Nanobody edits against bacterial holo-[acyl-carrier-protein] synthase

Target: MIKGIGIDIVRIARMEQAIARWGTPFLTRIFHPEEIAYSQRQARPGQHFSARFAAKEALLKSLQTGIGSGIAWREIVVRTAPNGAPRLDLQGKARCIAEARGVRQIYLSLSHDQDYAIAQVILEGENR

Starting nanobody, numbered sequentially like the target: EVQLVESGGGLVQAGGSLRLSCVASGITVRSSMLAWYRQPPGNERDWVATIVGDYIKYADSVKGRFTVSRDNAKNTLYLQMNSLEPEDTATYYCWDFVRDIWGQGTLVTVSS

Computed backbone of the complex, before any changes:
């Protein structure tokens, strides 16, 4: 049973400008240390940060909630599987909310062009 | 829906003070990544200040004169502007990074 769906699009230039202007306090508020390390190793870090931010926003939309519910951005972690595929790992309050809604599986898809990053999240769970 | 509404602009003499307000709806100021920008007449928007959690950063041109604060109970972001100069004349906007949403702006005119 589909428990929720979310999509988000992020303009890469906006993310790059925010990182340049606001620096480490901005990065550490939004991103888990593993996400920062991964993204900074890439040829175009802003693209990877943008995709991860879009994934967090898409996840929150799929739960019909936001940061104001007590979820920290860092609790919604994009990890890379050994085969390179992205997936979401929920921690803390984000995990509790998803479990309370009966979410069993989280599907993540990322895409980008030169200007935008997009993420889609589908939540699947039991038929109750 | 997310909305940001600025107010508190007006005409003030050089050396004077004004406090601008940005009232938010659809988002929580406490947890938001917000900024103040200004657009002088005939010029591009310039960054003024940013607030992210407890972190606040100011543009060099306003350090020591402007102060950002918030009132979580009123869901409002403030910009206290002191020692105003004619160069501070601009339309002032608040901006939410997450939604890429701007307020309508409030005009500040500083006369010499």
């Amino acid at each position: 049973m589909i428990k929720g769906i979310g999509i988000d699009i992020v303009r890469i230039a906006r993310m790059e400008q925010a990182i340049a202007r606001w620096g480490t306090p901005f990065l550490t508020r939004i991103f888990h240390p593993e996400e920062i390390a991964y993204s900074q190793r890439q040829a175009r870090p802003g693209q990877h940060f943008s995709a991860r931010f879009a994934a967090k926003e898409a996840l929150l939309k799929s739960l019909q909630t936001g940061i104001g519910s007590g979820i920290a951005w860092r609790e919604i972690v994009v990890r890379t599987a050994p085969n390179g595929a992205p997936r979401l790992d929920l921690q803390g309050k984000a995990r509790c909310i998803a479990e309370a809604r009966g979410v069993r599986q989280i599907y993540l898809s990322l895409s980008h062009d030169q200007d935008y990053a997009i993420a889609q999240v589908i939540l699947e769970g039991e038929n109750r | 829906e997310v909305q940001l509404v600025e107010s508190g602009g007006g005409l003030v003499q050089a050396g004077g003070s004004l406090r601008l307000s940005c009232v938010a709806s659809g988002i929580t100021v406490r947890s938001s990544m917000l900024a103040w920008y200004r657009q002088p007449p005939g010029n591009e928007r310039d960054w003024v200040a940013t607030i992210v959690g407890d972190y606040i950063k100011y543009a060099d041109s306003v350090k020591g004169r402007f102060t950002v604060s918030r009132d979580n109970a009123k869901n409002t972001l403030y910009l206290q502007m002191n020692s105003l100069e004619p160069e501070d004349t601009a339309t002032y906007y608040c901006w939410d990074f997450v939604r890429d949403i701007w307020g309508q702006g409030t005009l500040v005119t500083v006369s010499s």

All structures and outcomes here come from computation, not from measurement.

1. The mutant combines G to I at position 53, Y to W at position 55 and F to Y at position 97, and the predicted result is a large binding loss relative to the reference, the starting nanobody. In the reference, F97 in CDR3 lies among target R14, M15, A18, W22, F26 and F53, where an added hydroxyl might be unwelcome. The mutant cannot be placed reliably, and no single edit can be blamed.

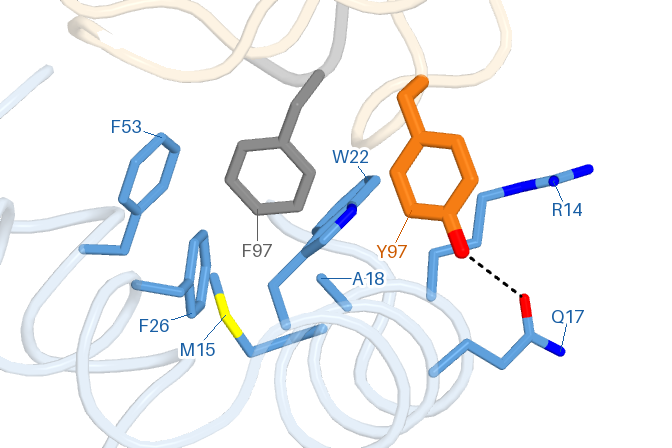
F to Y at position 97 beside target R14, W22, F26 and F53, with the old side chain gray, the new one orange and the target blue. Throughout, dashed lines are the polar contacts of just the one model drawn; some don't hold up in repeat predictions, and the text doesn't count them.

2. With V to M at position 52 and Y to F at position 55, predicted affinity rises sharply. In CDR2, M52 keeps valine's contacts with target W22 and R29 and also reaches P25 and F26, plausibly through its length and flexibility. F55 still rests against target P25, and binder D100 gains a salt bridge to target R11. Both edits pass into the new reference.

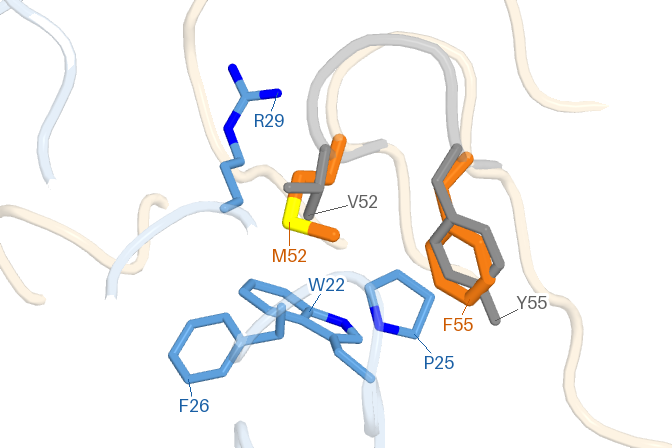
V to M at position 52 and Y to F at position 55, with target W22, P25, F26 and R29.

3. Together, F to L at position 97, V to A at position 98 and D to Y at position 100 are a large predicted loss for binding. No dependable pose emerges. The edits shrink two hydrophobic CDR3 side chains and remove the charge paired with target R11 and R14, any of which could matter.

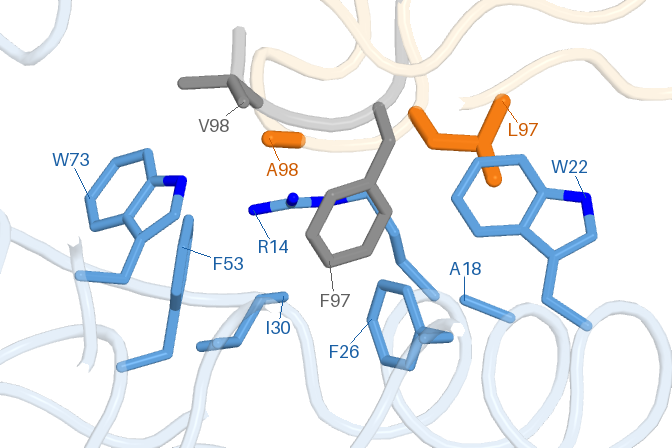
F to L at position 97 and V to A at position 98, overlaid on the earlier pose near target W22, F26, F53 and W73.

4. K to N at position 57 with V to P at position 98 is expected to weaken the complex. The shorter N57 loses lysine's hydrogen bond to the target R21 backbone, and P98 keeps target W73 but loses F53. Binder W95 also parts from target W22. The edits' separate costs are unknown.

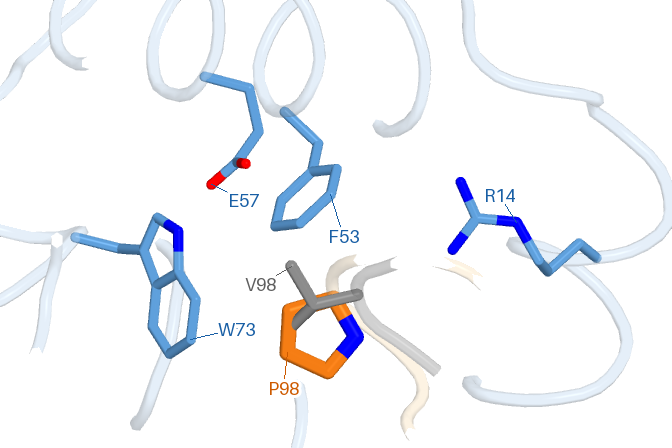
V to P at position 98, with target F53, E57 and W73.

5. For A to L at position 35 with G to L at position 53, the computed result is poorer binding than the reference. L35 makes fuller contact with target W22, while L53 finds no lasting partner. Binder S31 and M33 lose target R29, and W95 loses W22, suggesting that the added bulk displaces neighbours.

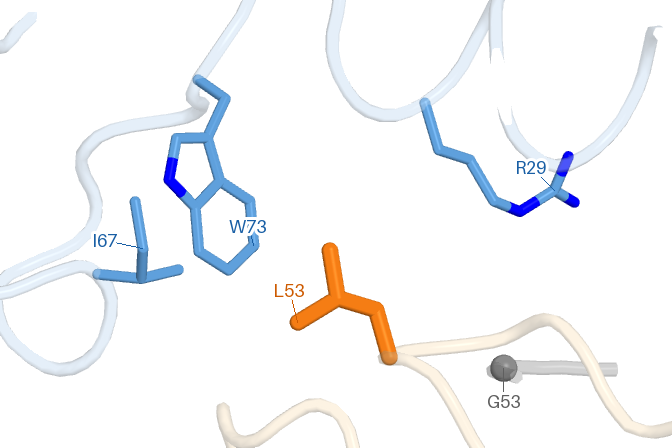
G to L at position 53, with target R29, I67 and W73.

6. Following V to I at position 98, predicted affinity decreases. Valine touches both target F53 and W73, but isoleucine only W73. The position seems sensitive to shape, since a larger hydrophobic group yields less contact.

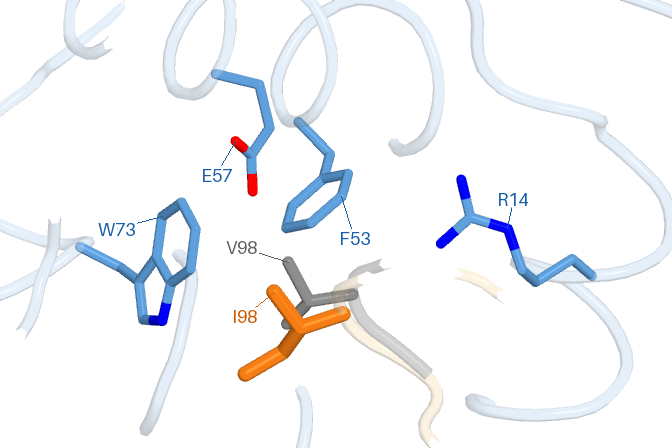
V to I at position 98, with target F53, E57 and W73.

7. S to Q at position 31 is binding-neutral in the model, and S31 stays. This CDR1 residue hydrogen-bonds to target R29 through its own backbone, which glutamine can do equally well.

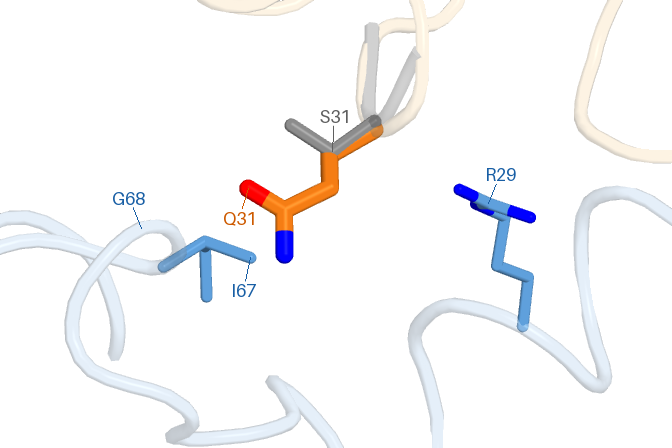
S to Q at position 31, with target R29, I67 and G68.

8. D to S at position 100 is expected to weaken the complex. Serine still touches target R14, but the salt bridges to R11 and R14 disappear. These arginines apparently call for a negative charge.

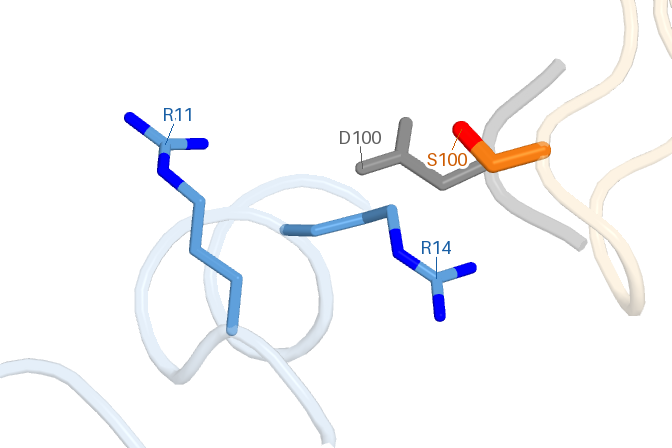
D to S at position 100, with target R11 and R14.

9. For F to I at position 55, the prediction is a binding loss relative to the reference. Both residues touch target P25, so the contacts do not explain it. A flat aromatic face may suit the proline ring better.

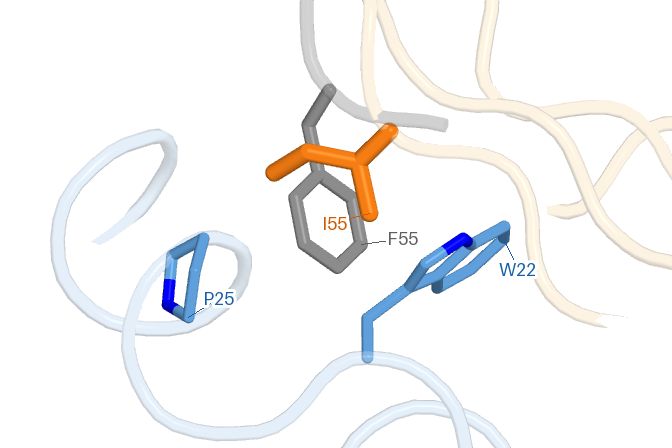
F to I at position 55, with target W22 and P25.

10. With F to L at position 97 alone, modelled affinity falls. Leucine retains its backbone hydrogen bond to target R14 and touches W22 and F26, but no longer nestles against R14, M15, A18 or F53. Binder T50 and K57 lose their hydrogen bonds, and W95 loses target W22. Underfilling this pocket seems to loosen the wider interface.

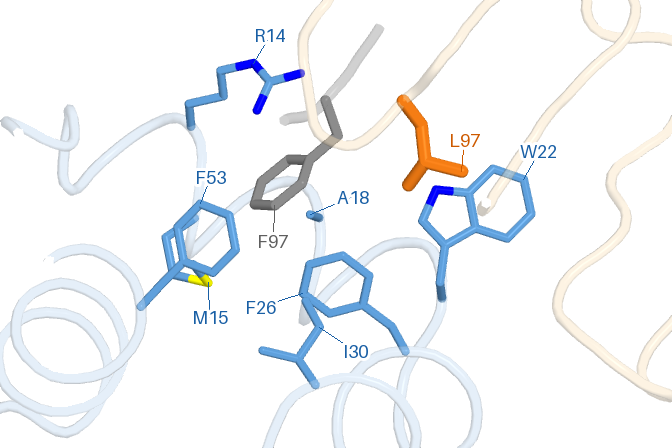
F to L at position 97, with target R14, M15, A18, W22, F26 and F53.

11. M to L at position 52 is a predicted loss for binding. Leucine holds target W22, F26 and R29 but misses P25, probably because it lacks methionine's reach.

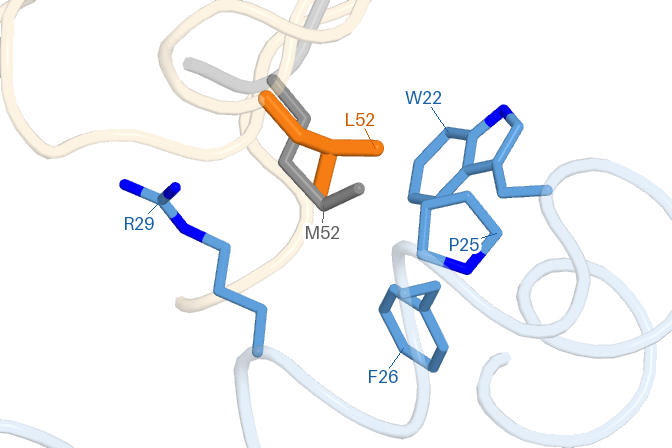
M to L at position 52, with target W22, P25, F26 and R29.

12. M to L at position 52 with F to L at position 97 is expected to weaken the complex greatly. Each edit is unfavourable alone, and together they leave no trustworthy pose. Both residues normally touch target W22 and F26, so the pair may remove too much support from one patch.

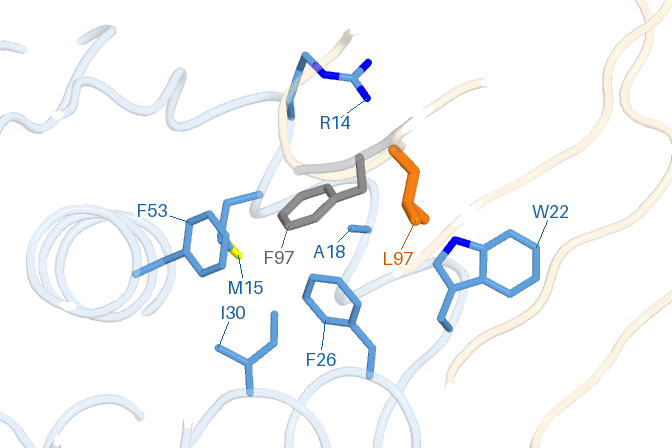
F to L at position 97, with target R14, W22, F26 and F53.

13. For M to I at position 33, the computed result is a binding gain over the reference. In CDR1, isoleucine keeps target F26, R29 and I30 and adds W22 and W73. Its compact, branched shape appears to fit between these largely hydrophobic residues. This mutant becomes the reference.

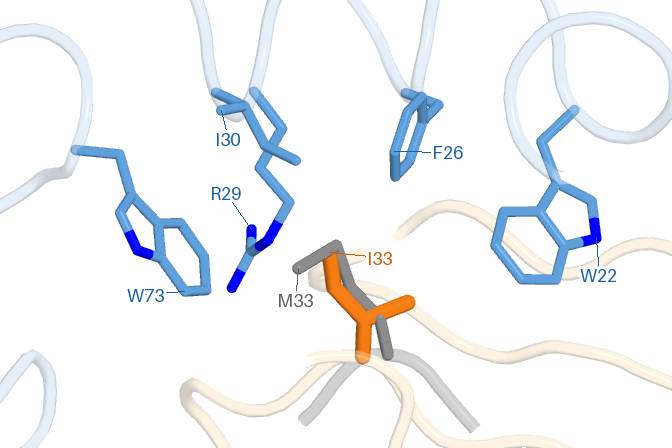
M to I at position 33, with target W22, F26, R29, I30 and W73.

14. With S to A at position 32 and G to D at position 53, predicted affinity is roughly maintained. D53 forms a salt bridge with target R29 and F55 gains target W22, but I33 loses R29, M52 loses W22, and A32 has no stable contact. Gains and losses may cancel, and neither edit is kept.

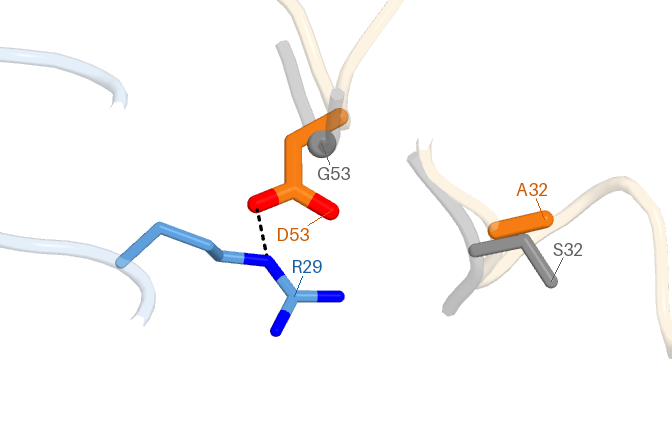
S to A at position 32 and G to D at position 53, with target R29.

15. S to I at position 31 with M to Q at position 52 is a large predicted loss for binding. I31 keeps its backbone bond to target R29 and adds I67. Q52 hydrogen-bonds to the target P25 backbone but gives up nonpolar contact with W22 and P25. A polar amide in this hydrophobic patch is the likelier cause, though neither edit is tested alone.

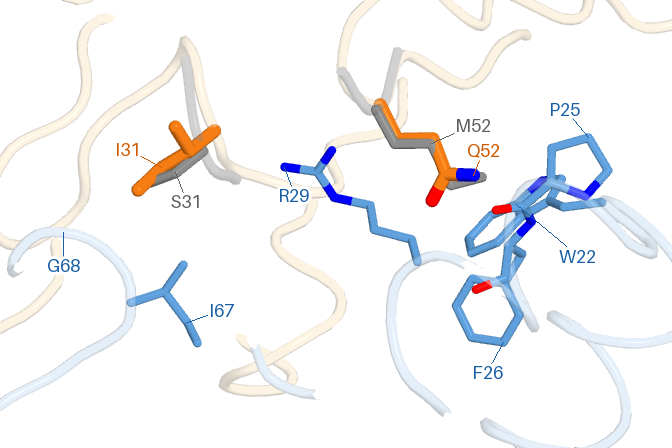
S to I at position 31 and M to Q at position 52, with target W22, P25, R29 and I67.

16. I to M at position 33, M to I at position 52 and G to D at position 53 are together expected to weaken the complex. M33 loses target W22 and R29, while I52, like valine and leucine, misses target P25. D53 again pairs with target R29, evidently without compensating.

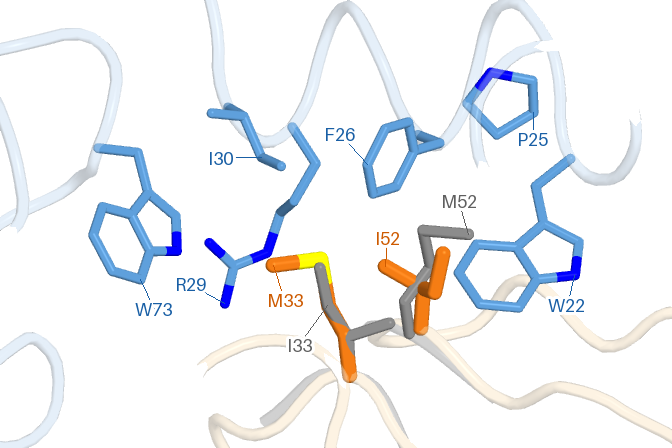
I to M at position 33 and M to I at position 52, with target W22, P25, F26 and R29.

17. For T to V at position 50, F to W at position 97 and R to N at position 99, the prediction is a binding gain over the reference. W97 keeps phenylalanine's contacts and reaches target I30. V50 gives up a hydrogen bond to target W22 but stays against it, and framework W47 now touches W22 too. R99 only grazes target E57, N99 has no regular partner, and V98 loses target F53. Fuller occupation of the pocket is a plausible cause, but is not isolated. All three edits are kept.

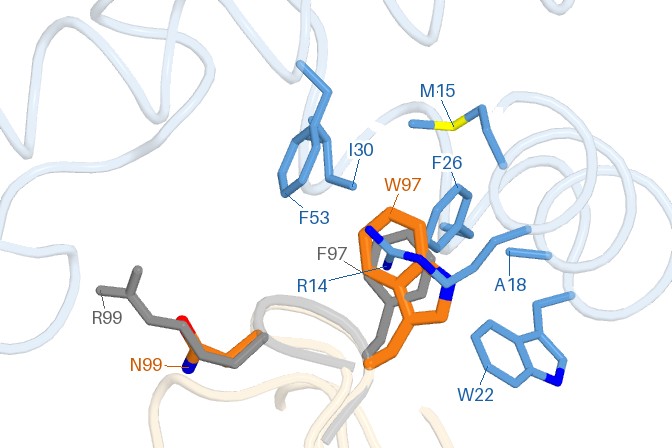
F to W at position 97 and R to N at position 99, with target R14, W22, F26, I30 and F53.

This last mutant is the best overall, with a confidently modelled interface and far better predicted binding than the start. It carries I33, V50, M52, F55, W97 and N99.

Final nanobody: EVQLVESGGGLVQAGGSLRLSCVASGITVRSSILAWYRQPPGNERDWVAVIMGDFIKYADSVKGRFTVSRDNAKNTLYLQMNSLEPEDTATYYCWDWVNDIWGQGTLVTVSS

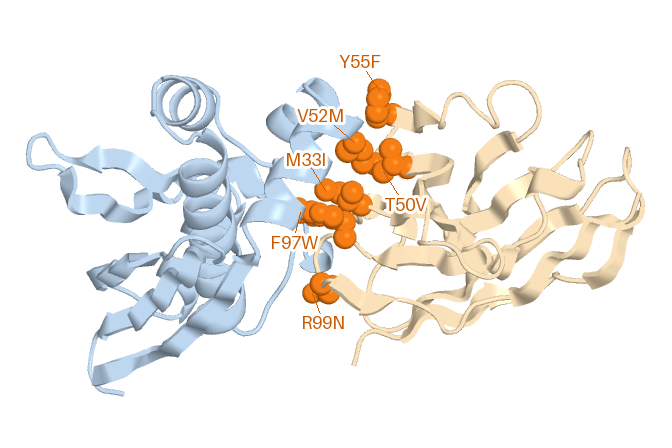
The final complex, with the target pale blue, the binder pale orange and side chains that differ from the start as orange spheres.

The predictions favour a binder that closely covers the hydrophobic helical surface around target W22 and F26. On the binder, that means a large aromatic at position 97 (F or W), isoleucine at 33, methionine at 52 to reach target P25, an aromatic at 55, and valine at 98 against target W73. Around this core, they favour D100 opposite target R14, and the reference retains hydrogen bonds from K57 to the target R21 backbone and from the backbone of position 31 to target R29.

They disfavour leucine at 52 or 97, especially together, isoleucine at 55 or 98, and loss of the charge at 100. A polar residue at 52 and bulk at 35 or 53 are also suspect, though seen only in combined mutants. An added salt bridge to target R29 brings no predicted net gain in the combinations tried.